The starting design is a 119-residue nanobody that sits against helices, strands and a loop of its target, a putative Se/S carrier protein-like domain-containing protein from Eubacteriales.

Target sequence: MQDREYIATFNSTHHALTFERAAKNCNLKIIIMPVPRSIKASCGLAIKFSEDALDDIKSLINEKNLNYSGLYKIEDSNGKKDYIKMLQI

Starting design: EVQLVESGGGLVQPGGSLTLSCAASGSTDGIYLMAWYRQAPGKKRELVAGIDDDGIAFYMDSVKGRFTISRDNAKNSVYLQMNSLRAEDTAVYYCAALQILEDEVIRYWGQGTLVTVSS

Computed backbone of the complex, before any changes:
């Protein structure tokens, strides 16, 4: 399995911070970061995590009814990052 | 770097009010969000309220209608007005700031200020 990374995006700062807190309370490794401009032109927060946390993140979303606007997998090709939206979570 | 200093904590009776203050100093350009968290003994730290650089405020459900967050950009300060305090609000309250620099978010914490709600 590749060291694939994912990001979650949010409609509000409140949703991002709530999501982050829930994940950290379960000791999941996540990084809060600015939303990539290729996804959203305006400033905002996103949460990045690795493949190792994906199943736990999905479970946490369902258990806590966490709000998010999108989930993307990150594809890195020769230093260029592409964000592919995942429709099945 | 950014430094955050909280003040205004103390002992108050149920139903009482307190105002918490947090002053930011240092390299404060790029601060996107200031927020209050709290941590009661034996519990994990939880988000209480936050306010972004556009002045949009948000609150956890249990404090809506009782707490008000506000921001004074001229003083680089954020305030939390806490009304109708309950014993369950007893906690150390922490100021936090999120700074966006380039491709990173940097988080800062204050030292905390104790709020005790007791008869």
């Amino acid at each position: 399995m590749q060291d694939r990374e994912y990001i979650a995006t949010f409609n509000s700062t409140h949703h991002a911070l709530t999501f982050e807190r829930a994940a950290k309370n379960c000791n999941l490794k996540i990084i809060i970061m600015p939303v990539p401009r290729s996804i959203k032109a305006s400033c905002g927060l996103a949460i990045k995590f690795s493949e190792d946390a994906l199943d736990d993140i999905k479970s946490l979303i369902n258990e806590k009814n966490l709000n998010y606007s999108g989930l993307y997998k990150i594809e890195d090709s020769n230093g260029k990052k592409d964000y592919i939206k995942m429709l099945q979570i | 770097e950014v430094q955050l200093v909280e003040s205004g904590g103390g002992l108050v009776q149920p139903g009482g009010s307190l105002t918490l203050s947090c002053a930011a100093s240092g390299s404060t350009d790029g601060i996107y969000l200031m927020a209050w968290y709290r941590q009661a003994p034996g519990k994990k730290r939880e988000l209480v309220a936050g306010i972004d650089d556009d002045g949009i405020a948000f609150y956890m459900d249990s404090v809506k209608g009782r707490f008000t967050i506000s921001r004074d950009n001229a003083k680089n300060s954020v305030y939390l007005q806490m009304n109708s305090l309950r014993a369950e609000d007893t906690a150390v309250y922490y100021c936090a700031a999120l700074q966006i620099l380039e491709d990173e978010v940097i988080r800062y914490w204050g030292q905390g200020t104790l709020v005790t709600v007791s008869s």

All structures here are computed, and every verdict on binding is a prediction from the modelled interface rather than a measurement. Residues are numbered sequentially along each chain, without an antibody numbering scheme.

In the binder's CDR1, Tyr32 hydrogen-bonds to target Thr13 and lies against target Cys43 and Leu45, while binder Leu33 touches target Thr13 and Leu17. Phe58 in CDR2 covers target Thr13, His14 and Leu17. In CDR3, Ile100 meets target Pro34, Val105 lies along target Ile32, Met33 and Pro34, and Arg107 forms a salt bridge with target Glu20, close to the target's Lys24. Framework residues Lys44 and Leu47 touch target Asn25 and Leu17, respectively.

Each trial edits the working design, the best binder so far.

## Trial 1

Problem: Do D52E and I106K strengthen how the binder holds onto the target?

Solution: Yes, they are predicted to strengthen binding, and both enter the working design. In CDR2, Asp52 has no stable contact, whereas Glu52, one carbon longer, touches target Thr13 and hydrogen-bonds to it. Position 106 in CDR3 makes no lasting contact either way. Glutamate's extra reach is the likelier cause, although the edits are not separated.

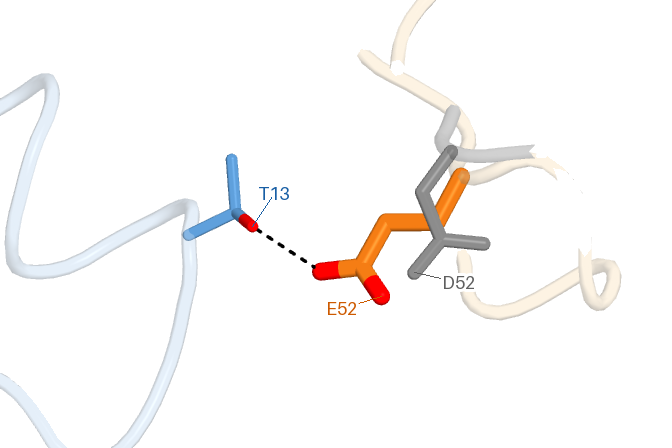
D52E beside target Thr13, with the old side chain gray, the new one orange and the target blue. The close-ups each come from a single predicted structure, whose polar contacts are dashed; the text counts only contacts that most of the models share.

## Trial 2

Problem: Give a verdict on Y32T with F58N: tighter, looser, or same binding?

Solution: Much looser, by prediction, so neither is kept. Small polar side chains replace two aromatic rings, Tyr32 at target Thr13, Cys43 and Leu45, and Phe58 on the target helix. The variant has no reliable pose, so lost surface coverage is only a plausible explanation.

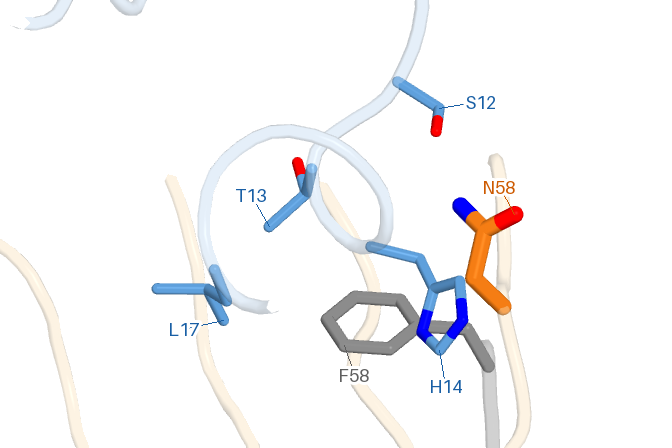
F58N with target Ser12, Thr13, His14 and Leu17.

## Trial 3

Problem: Describe how the variant with F58L and D103L binds compared with the working design.

Solution: It is predicted to bind more weakly and is set aside. Binder Leu58 still touches target Thr13 and His14 but misses Leu17, which the phenyl ring reaches. Position 103 in CDR3 only grazes target Pro34 either way. A new contact between binder Ile100 and target Leu45 apparently fails to compensate.

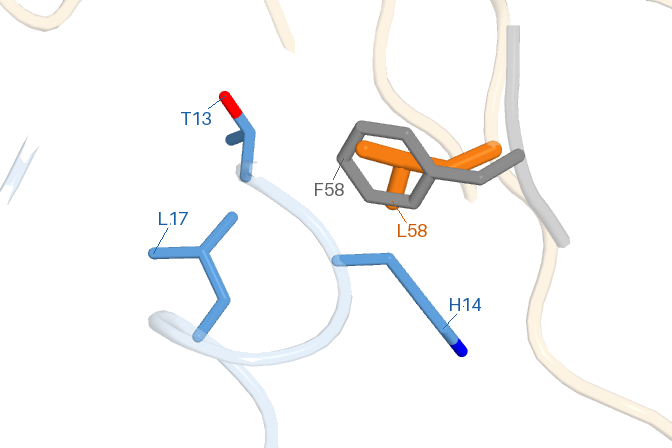
F58L with target Thr13, His14 and Leu17.

## Trial 4

Problem: Are L98Y and V105I likely to strengthen binding?

Solution: No, they are expected to weaken it greatly, and both are dropped. In CDR3, Leu98 skims target Leu17 and Leu45, and Val105 rests on the target strand from Ile32 to Pro34. Both replacements add bulk and might crowd the interface, but there is no trustworthy pose to confirm this.

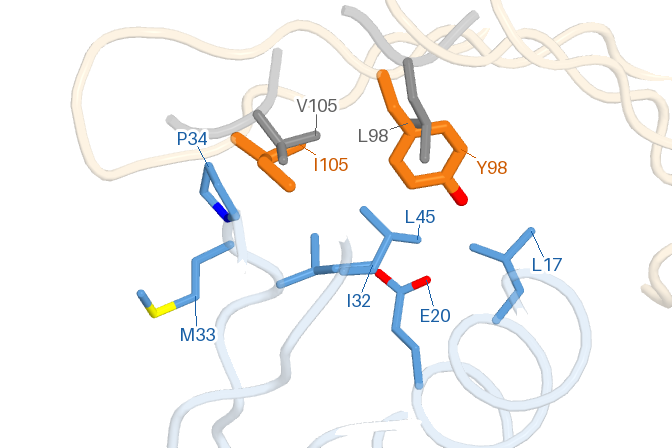
V105I and L98Y with target Leu17, Glu20, Ile32, Met33, Pro34 and Leu45.

## Trial 5

Problem: For binding to the target, is D54S with L98M an upgrade or a downgrade?

Solution: A predicted upgrade, and both edits carry forward. Where binder Leu98 only brushes the surface, Met98 settles against target Leu17 and Ile32. Its flexible, unbranched chain may reach these hydrophobic residues more easily. Position 54 in CDR2 has no persistent contact before or after, though it could contribute indirectly.

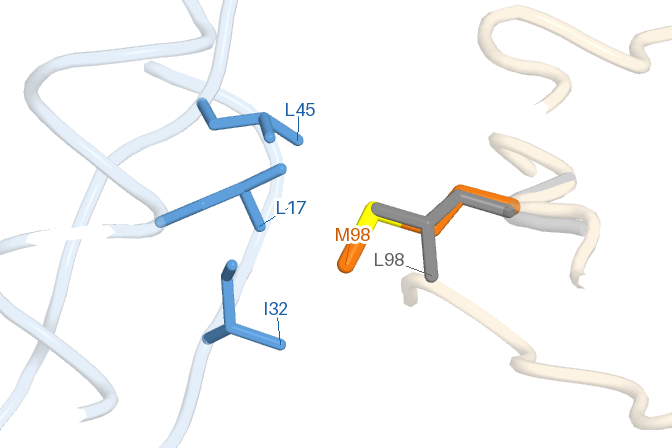
L98M with target Leu17, Ile32 and Leu45.

## Trial 6

Problem: Do E52Y and F58N strengthen the binder's hold on the target?

Solution: No, computed binding gets weaker, and the working design stands. Both new residues hydrogen-bond to target Thr13, and binder Tyr52 reaches target Cys43, Gly44 and Leu45. However, the Phe58 ring leaves the helix, the binder shifts, and its Leu47 loses target Leu17. Gains around the target loop seem not to repay losses on the helix.

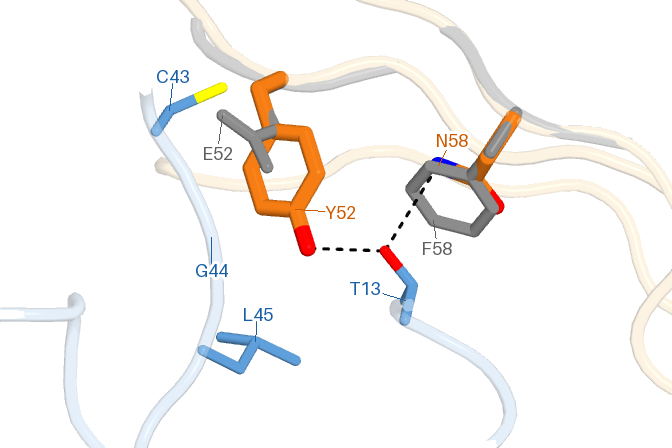
E52Y and F58N with target Thr13, Cys43, Gly44 and Leu45, the old binder laid onto the new pose.

## Trial 7

Problem: Give a verdict on L33Y with F58N: tighter, looser, or same binding?

Solution: Looser in the model, so neither stays. Binder Tyr33 adds contact with target Leu17, but binder Asn58 keeps only target His14, now with a hydrogen bond. The binder's Leu47 and Met98 also lose target Leu17 and Ile32, respectively. A polar contact appears to be a poor exchange for broad hydrophobic coverage.

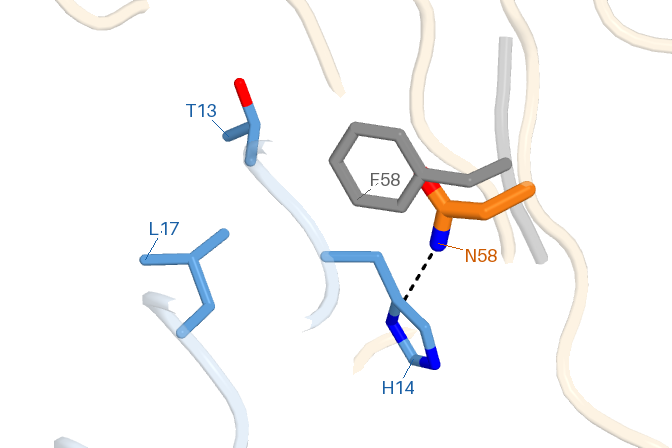
F58N with target Thr13, His14 and Leu17.

## Trial 8

Problem: Describe how the variant with E52H and R107N binds relative to the working design.

Solution: It is predicted to bind far more weakly and is discarded. The edits replace Glu52, which hydrogen-bonds to target Thr13, and Arg107, which pairs with target Glu20. Neutral asparagine cannot form that salt bridge, but the variant cannot be placed with confidence, and either edit could be responsible.

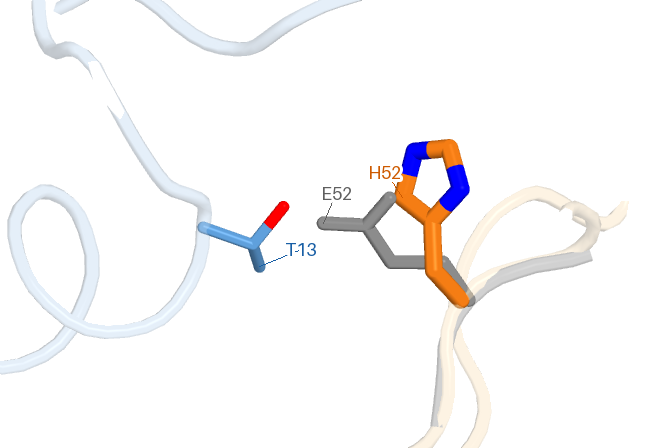
E52H with target Thr13, the variant laid onto the earlier design's pose.

## Trial 9

Problem: Are E52D and F58Y likely to strengthen binding?

Solution: No, predicted binding falls sharply, and neither is adopted. Binder Asp52 keeps the negative charge but loses target Thr13, suggesting that charge alone is insufficient. Binder Tyr58 keeps target Thr13 and His14 but loses Leu17, perhaps because its hydroxyl repositions the ring.

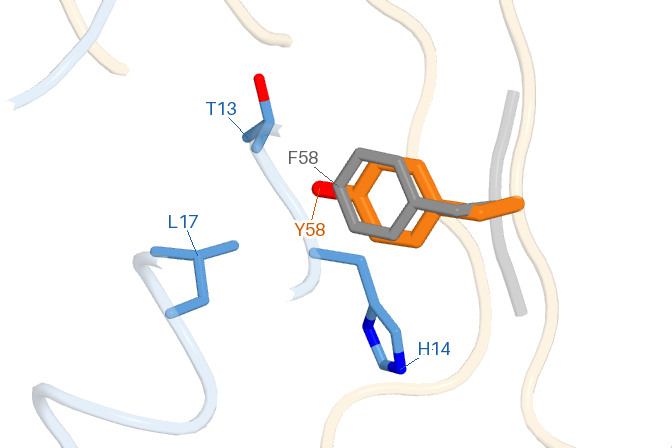
F58Y with target Thr13, His14 and Leu17.

## Trial 10

Problem: For binding to the target, is the L33V variant an upgrade or a downgrade?

Solution: An upgrade, as modelled, and Val33 joins the working design. Going into this trial, binder Leu33 rests only on target Thr13, while valine meets both Thr13 and Leu17. Framework Lys44 also gains a hydrogen bond to the backbone of target Asn25, and the backbone of binder Arg45 bonds to the same residue. The shorter side chain may let the binder seat more closely.

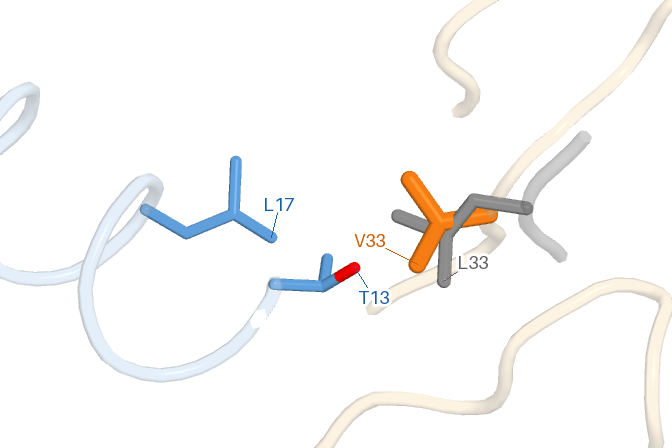
L33V with target Thr13 and Leu17.

## Trial 11

Problem: Do E104R and R107K strengthen how the binder holds onto the target?

Solution: Yes, computed binding strengthens, and both are kept. Binder Lys107 preserves the salt bridge with target Glu20 without arginine's close approach to the positive target Lys24, which may ease repulsion. Position 104 in CDR3 hardly touches target Pro34 with either charge, so its contacts do not reveal its share.

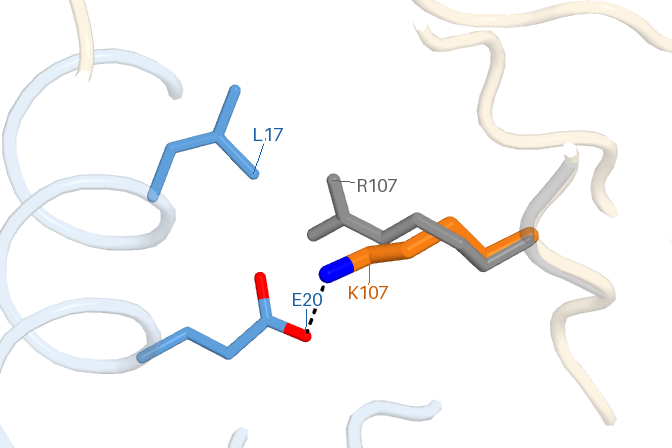
R107K with target Leu17 and Glu20.

## Trial 12

Problem: Give a verdict on M98K with E102M: tighter, looser, or same binding?

Solution: Far looser, by prediction, and both are dropped. Binder Lys98 trades hydrophobic contact with target Leu17 and Ile32 for a salt bridge to target Glu20, near the like-charged Lys24. The pose shifts, separating binder Val33 from target Thr13 and binder Lys44 from target Asn25. Met102 in CDR3 merely grazes target Pro34 and Arg37, so the charge at 98 is the likelier cause.

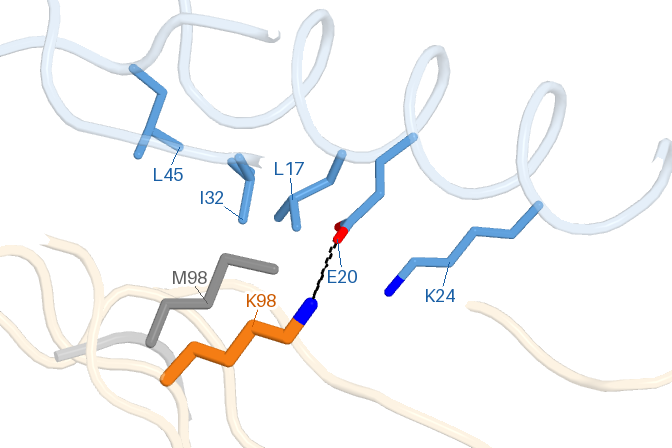
M98K with target Leu17, Glu20, Lys24, Ile32 and Leu45.

## Trial 13

Problem: Describe how the variant with Y32M and V33Y binds compared with the working design.

Solution: Its modelled binding is much weaker, so it is set aside. Binder Met32 loses tyrosine's hydrogen bond to target Thr13 and its contacts with target Cys43 and Leu45. Binder Tyr33 gains a hydrogen bond to target His14, but the binder moves and loses framework contacts with target Arg21 and Asn25. Moving the ring one position along CDR1 seems to disturb the whole fit.

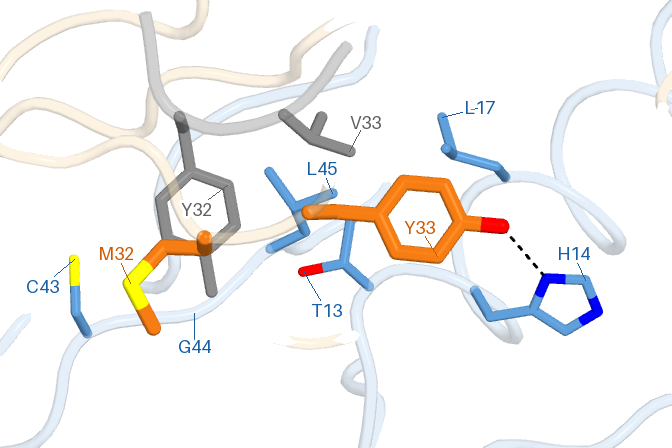
V33Y and Y32M with target Thr13, His14, Leu17, Cys43, Gly44 and Leu45.

## Trial 14

Problem: Are Y32P and F58Y likely to strengthen binding?

Solution: No, a large loss is predicted, and the working design stands. Proline at binder position 32 lacks the hydroxyl and aromatic ring that tyrosine offers target Thr13, Cys43 and Leu45, and it constrains the backbone. Binder Tyr58 adds a polar group to the ring covering the target helix. Without a dependable pose, neither effect can be checked.

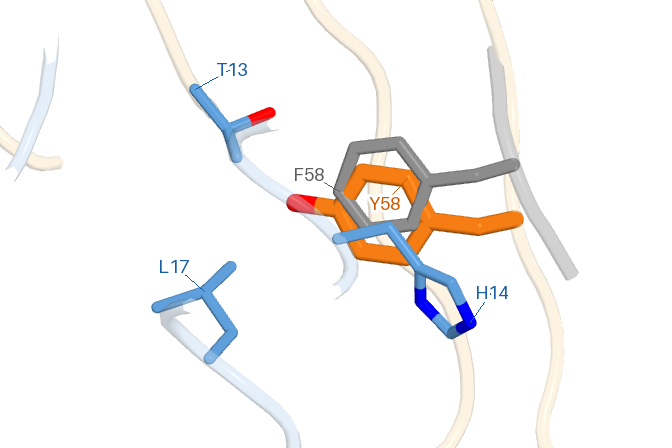
F58Y beside target Thr13, His14 and Leu17.

## Trial 15

Problem: For binding to the target, is the F58T variant an upgrade or a downgrade?

Solution: A large predicted downgrade, and it is not kept. Binder Thr58 touches target His14 but reaches neither Thr13 nor Leu17. The binder's Tyr32, Val33 and Ile100 lose contacts too. This edit isolates position 58 and suggests that the broad, nonpolar ring both covers the helix and steadies the surrounding interface.

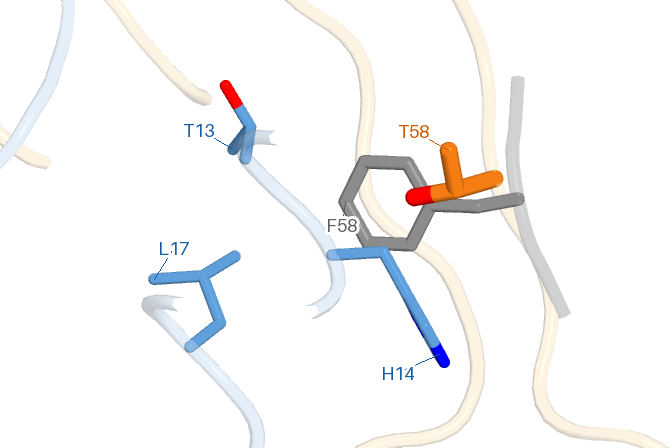
F58T with target Thr13, His14 and Leu17.

## Trial 16

Problem: Does E52S strengthen the binder's hold on the target?

Solution: No, binding is expected to get much weaker, so Glu52 stays. Serine can form hydrogen bonds but is probably too short to make glutamate's bond to target Thr13. That agrees with the aspartate variant, although this one yields no reliable pose to inspect.

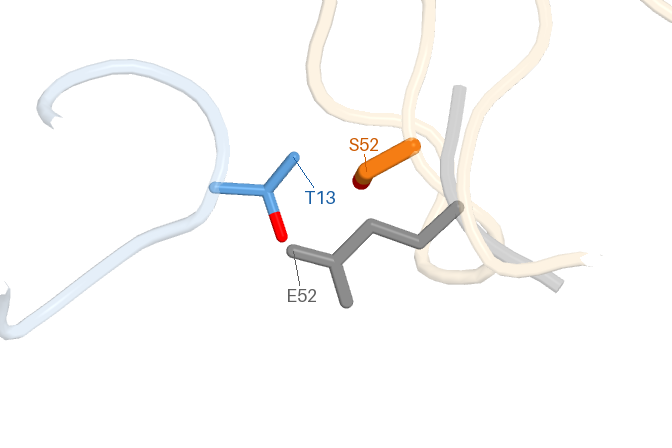
E52S with target Thr13.

## Trial 17

Problem: Give a verdict on V33L with M98L: tighter, looser, or same binding?

Solution: Looser, as computed, and neither is retained. Binder Leu33 still meets target Thr13 and Leu17, but binder Leu98 only skims target Leu17, Ile32 and Leu45. The binder's Tyr32 and Arg45 lose packing against target Thr13 and Arg21, respectively. Trial 10 suggests that position 33 accounts for at least part of the decline.

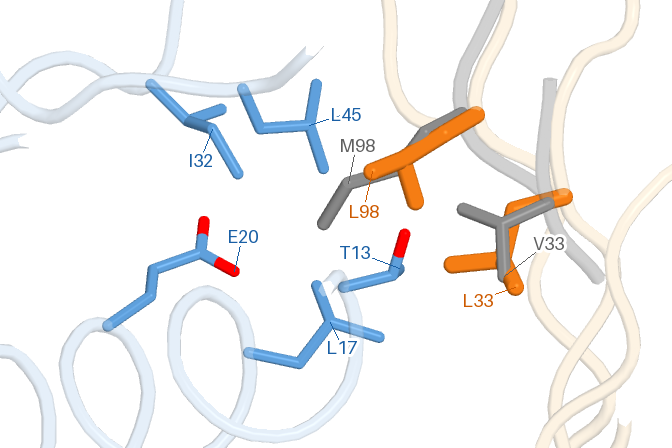
M98L and V33L with target Thr13, Leu17, Glu20, Ile32 and Leu45.

## Trial 18

Problem: Describe how the variant with M98L and R104E binds relative to the working design.

Solution: It is predicted to bind about as well, and the working design is unchanged. Binder Leu98 again makes only glancing contact where methionine rests on target Leu17 and Ile32, and binder residue 104 still just brushes target Pro34. The contacts do not explain the tie, which cautions against giving Met98 too much credit.

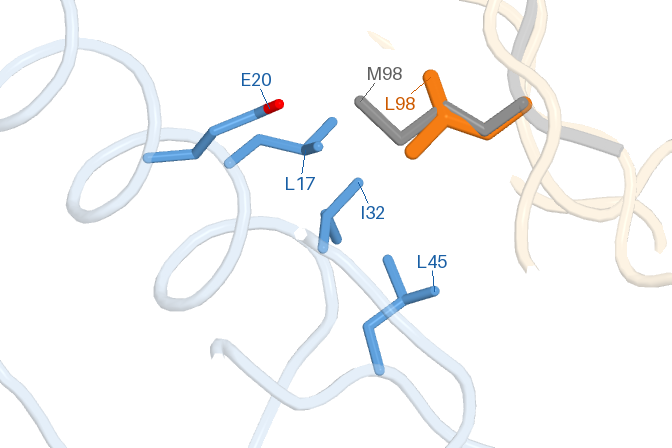
M98L with target Leu17, Glu20, Ile32 and Leu45.

## Trial 19

Problem: Are E52T and K107R likely to strengthen binding?

Solution: No, they are predicted to weaken it, and both are dropped. Binder Thr52 touches target Thr13 without the hydrogen bond. Binder Arg107 keeps the salt bridge with target Glu20 but again brings positive charge near target Lys24. Either could contribute, as could the packing lost by the binder's Tyr32 and Ile100.

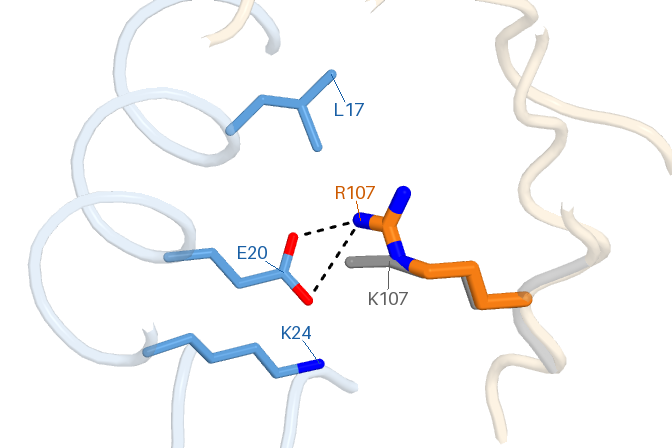
K107R with target Leu17, Glu20 and Lys24.

## What the predictions favor

The best design overall is the working design from trial 11: EVQLVESGGGLVQPGGSLTLSCAASGSTDGIYVMAWYRQAPGKKRELVAGIEDSGIAFYMDSVKGRFTISRDNAKNSVYLQMNSLRAEDTAVYYCAAMQILEDRVKKYWGQGTLVTVSS

It differs from the start by L33V, D52E, D54S, L98M, E104R, I106K and R107K. Its predicted binding is far better, and its interface is modelled with confidence.

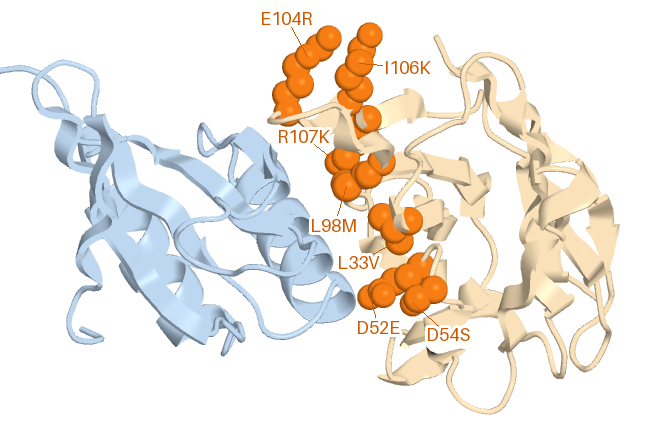
The whole final complex, with the target pale blue, the binder pale orange and side chains that differ from the start as orange spheres.

The predictions favor a binder that closely covers target Thr13, His14 and Leu17. Single edits give the clearest support for three binder residues: compact, hydrophobic Val33; Glu52, long enough to hydrogen-bond to target Thr13; and Phe58, whose nonpolar ring spans all three target residues. Binder Tyr32 links this helix to target Cys43 and Leu45, and every variant replacing it fares far worse, though always alongside another edit.

In CDR3, the favored design places hydrophobic Met98, Ile100 and Val105 against the target's strands, with leucine tolerated at 98 in one pairing. Binder Lys107 supplies a positive charge for target Glu20 while staying clear of target Lys24. In the framework, Lys44 and Arg45 hydrogen-bond to target Asn25, and Leu47 helps cover target Leu17.

The predictions argue against short side chains at binder position 52, smaller or more polar ones at 58, and loss of the aromatic ring at 32. On the weaker evidence of paired edits, they also disfavor tyrosine at 33, tyrosine or lysine at 98, and loss of the charge at 107. A new hydrogen bond or salt bridge is not favored when it comes at the expense of hydrophobic contact around target Leu17.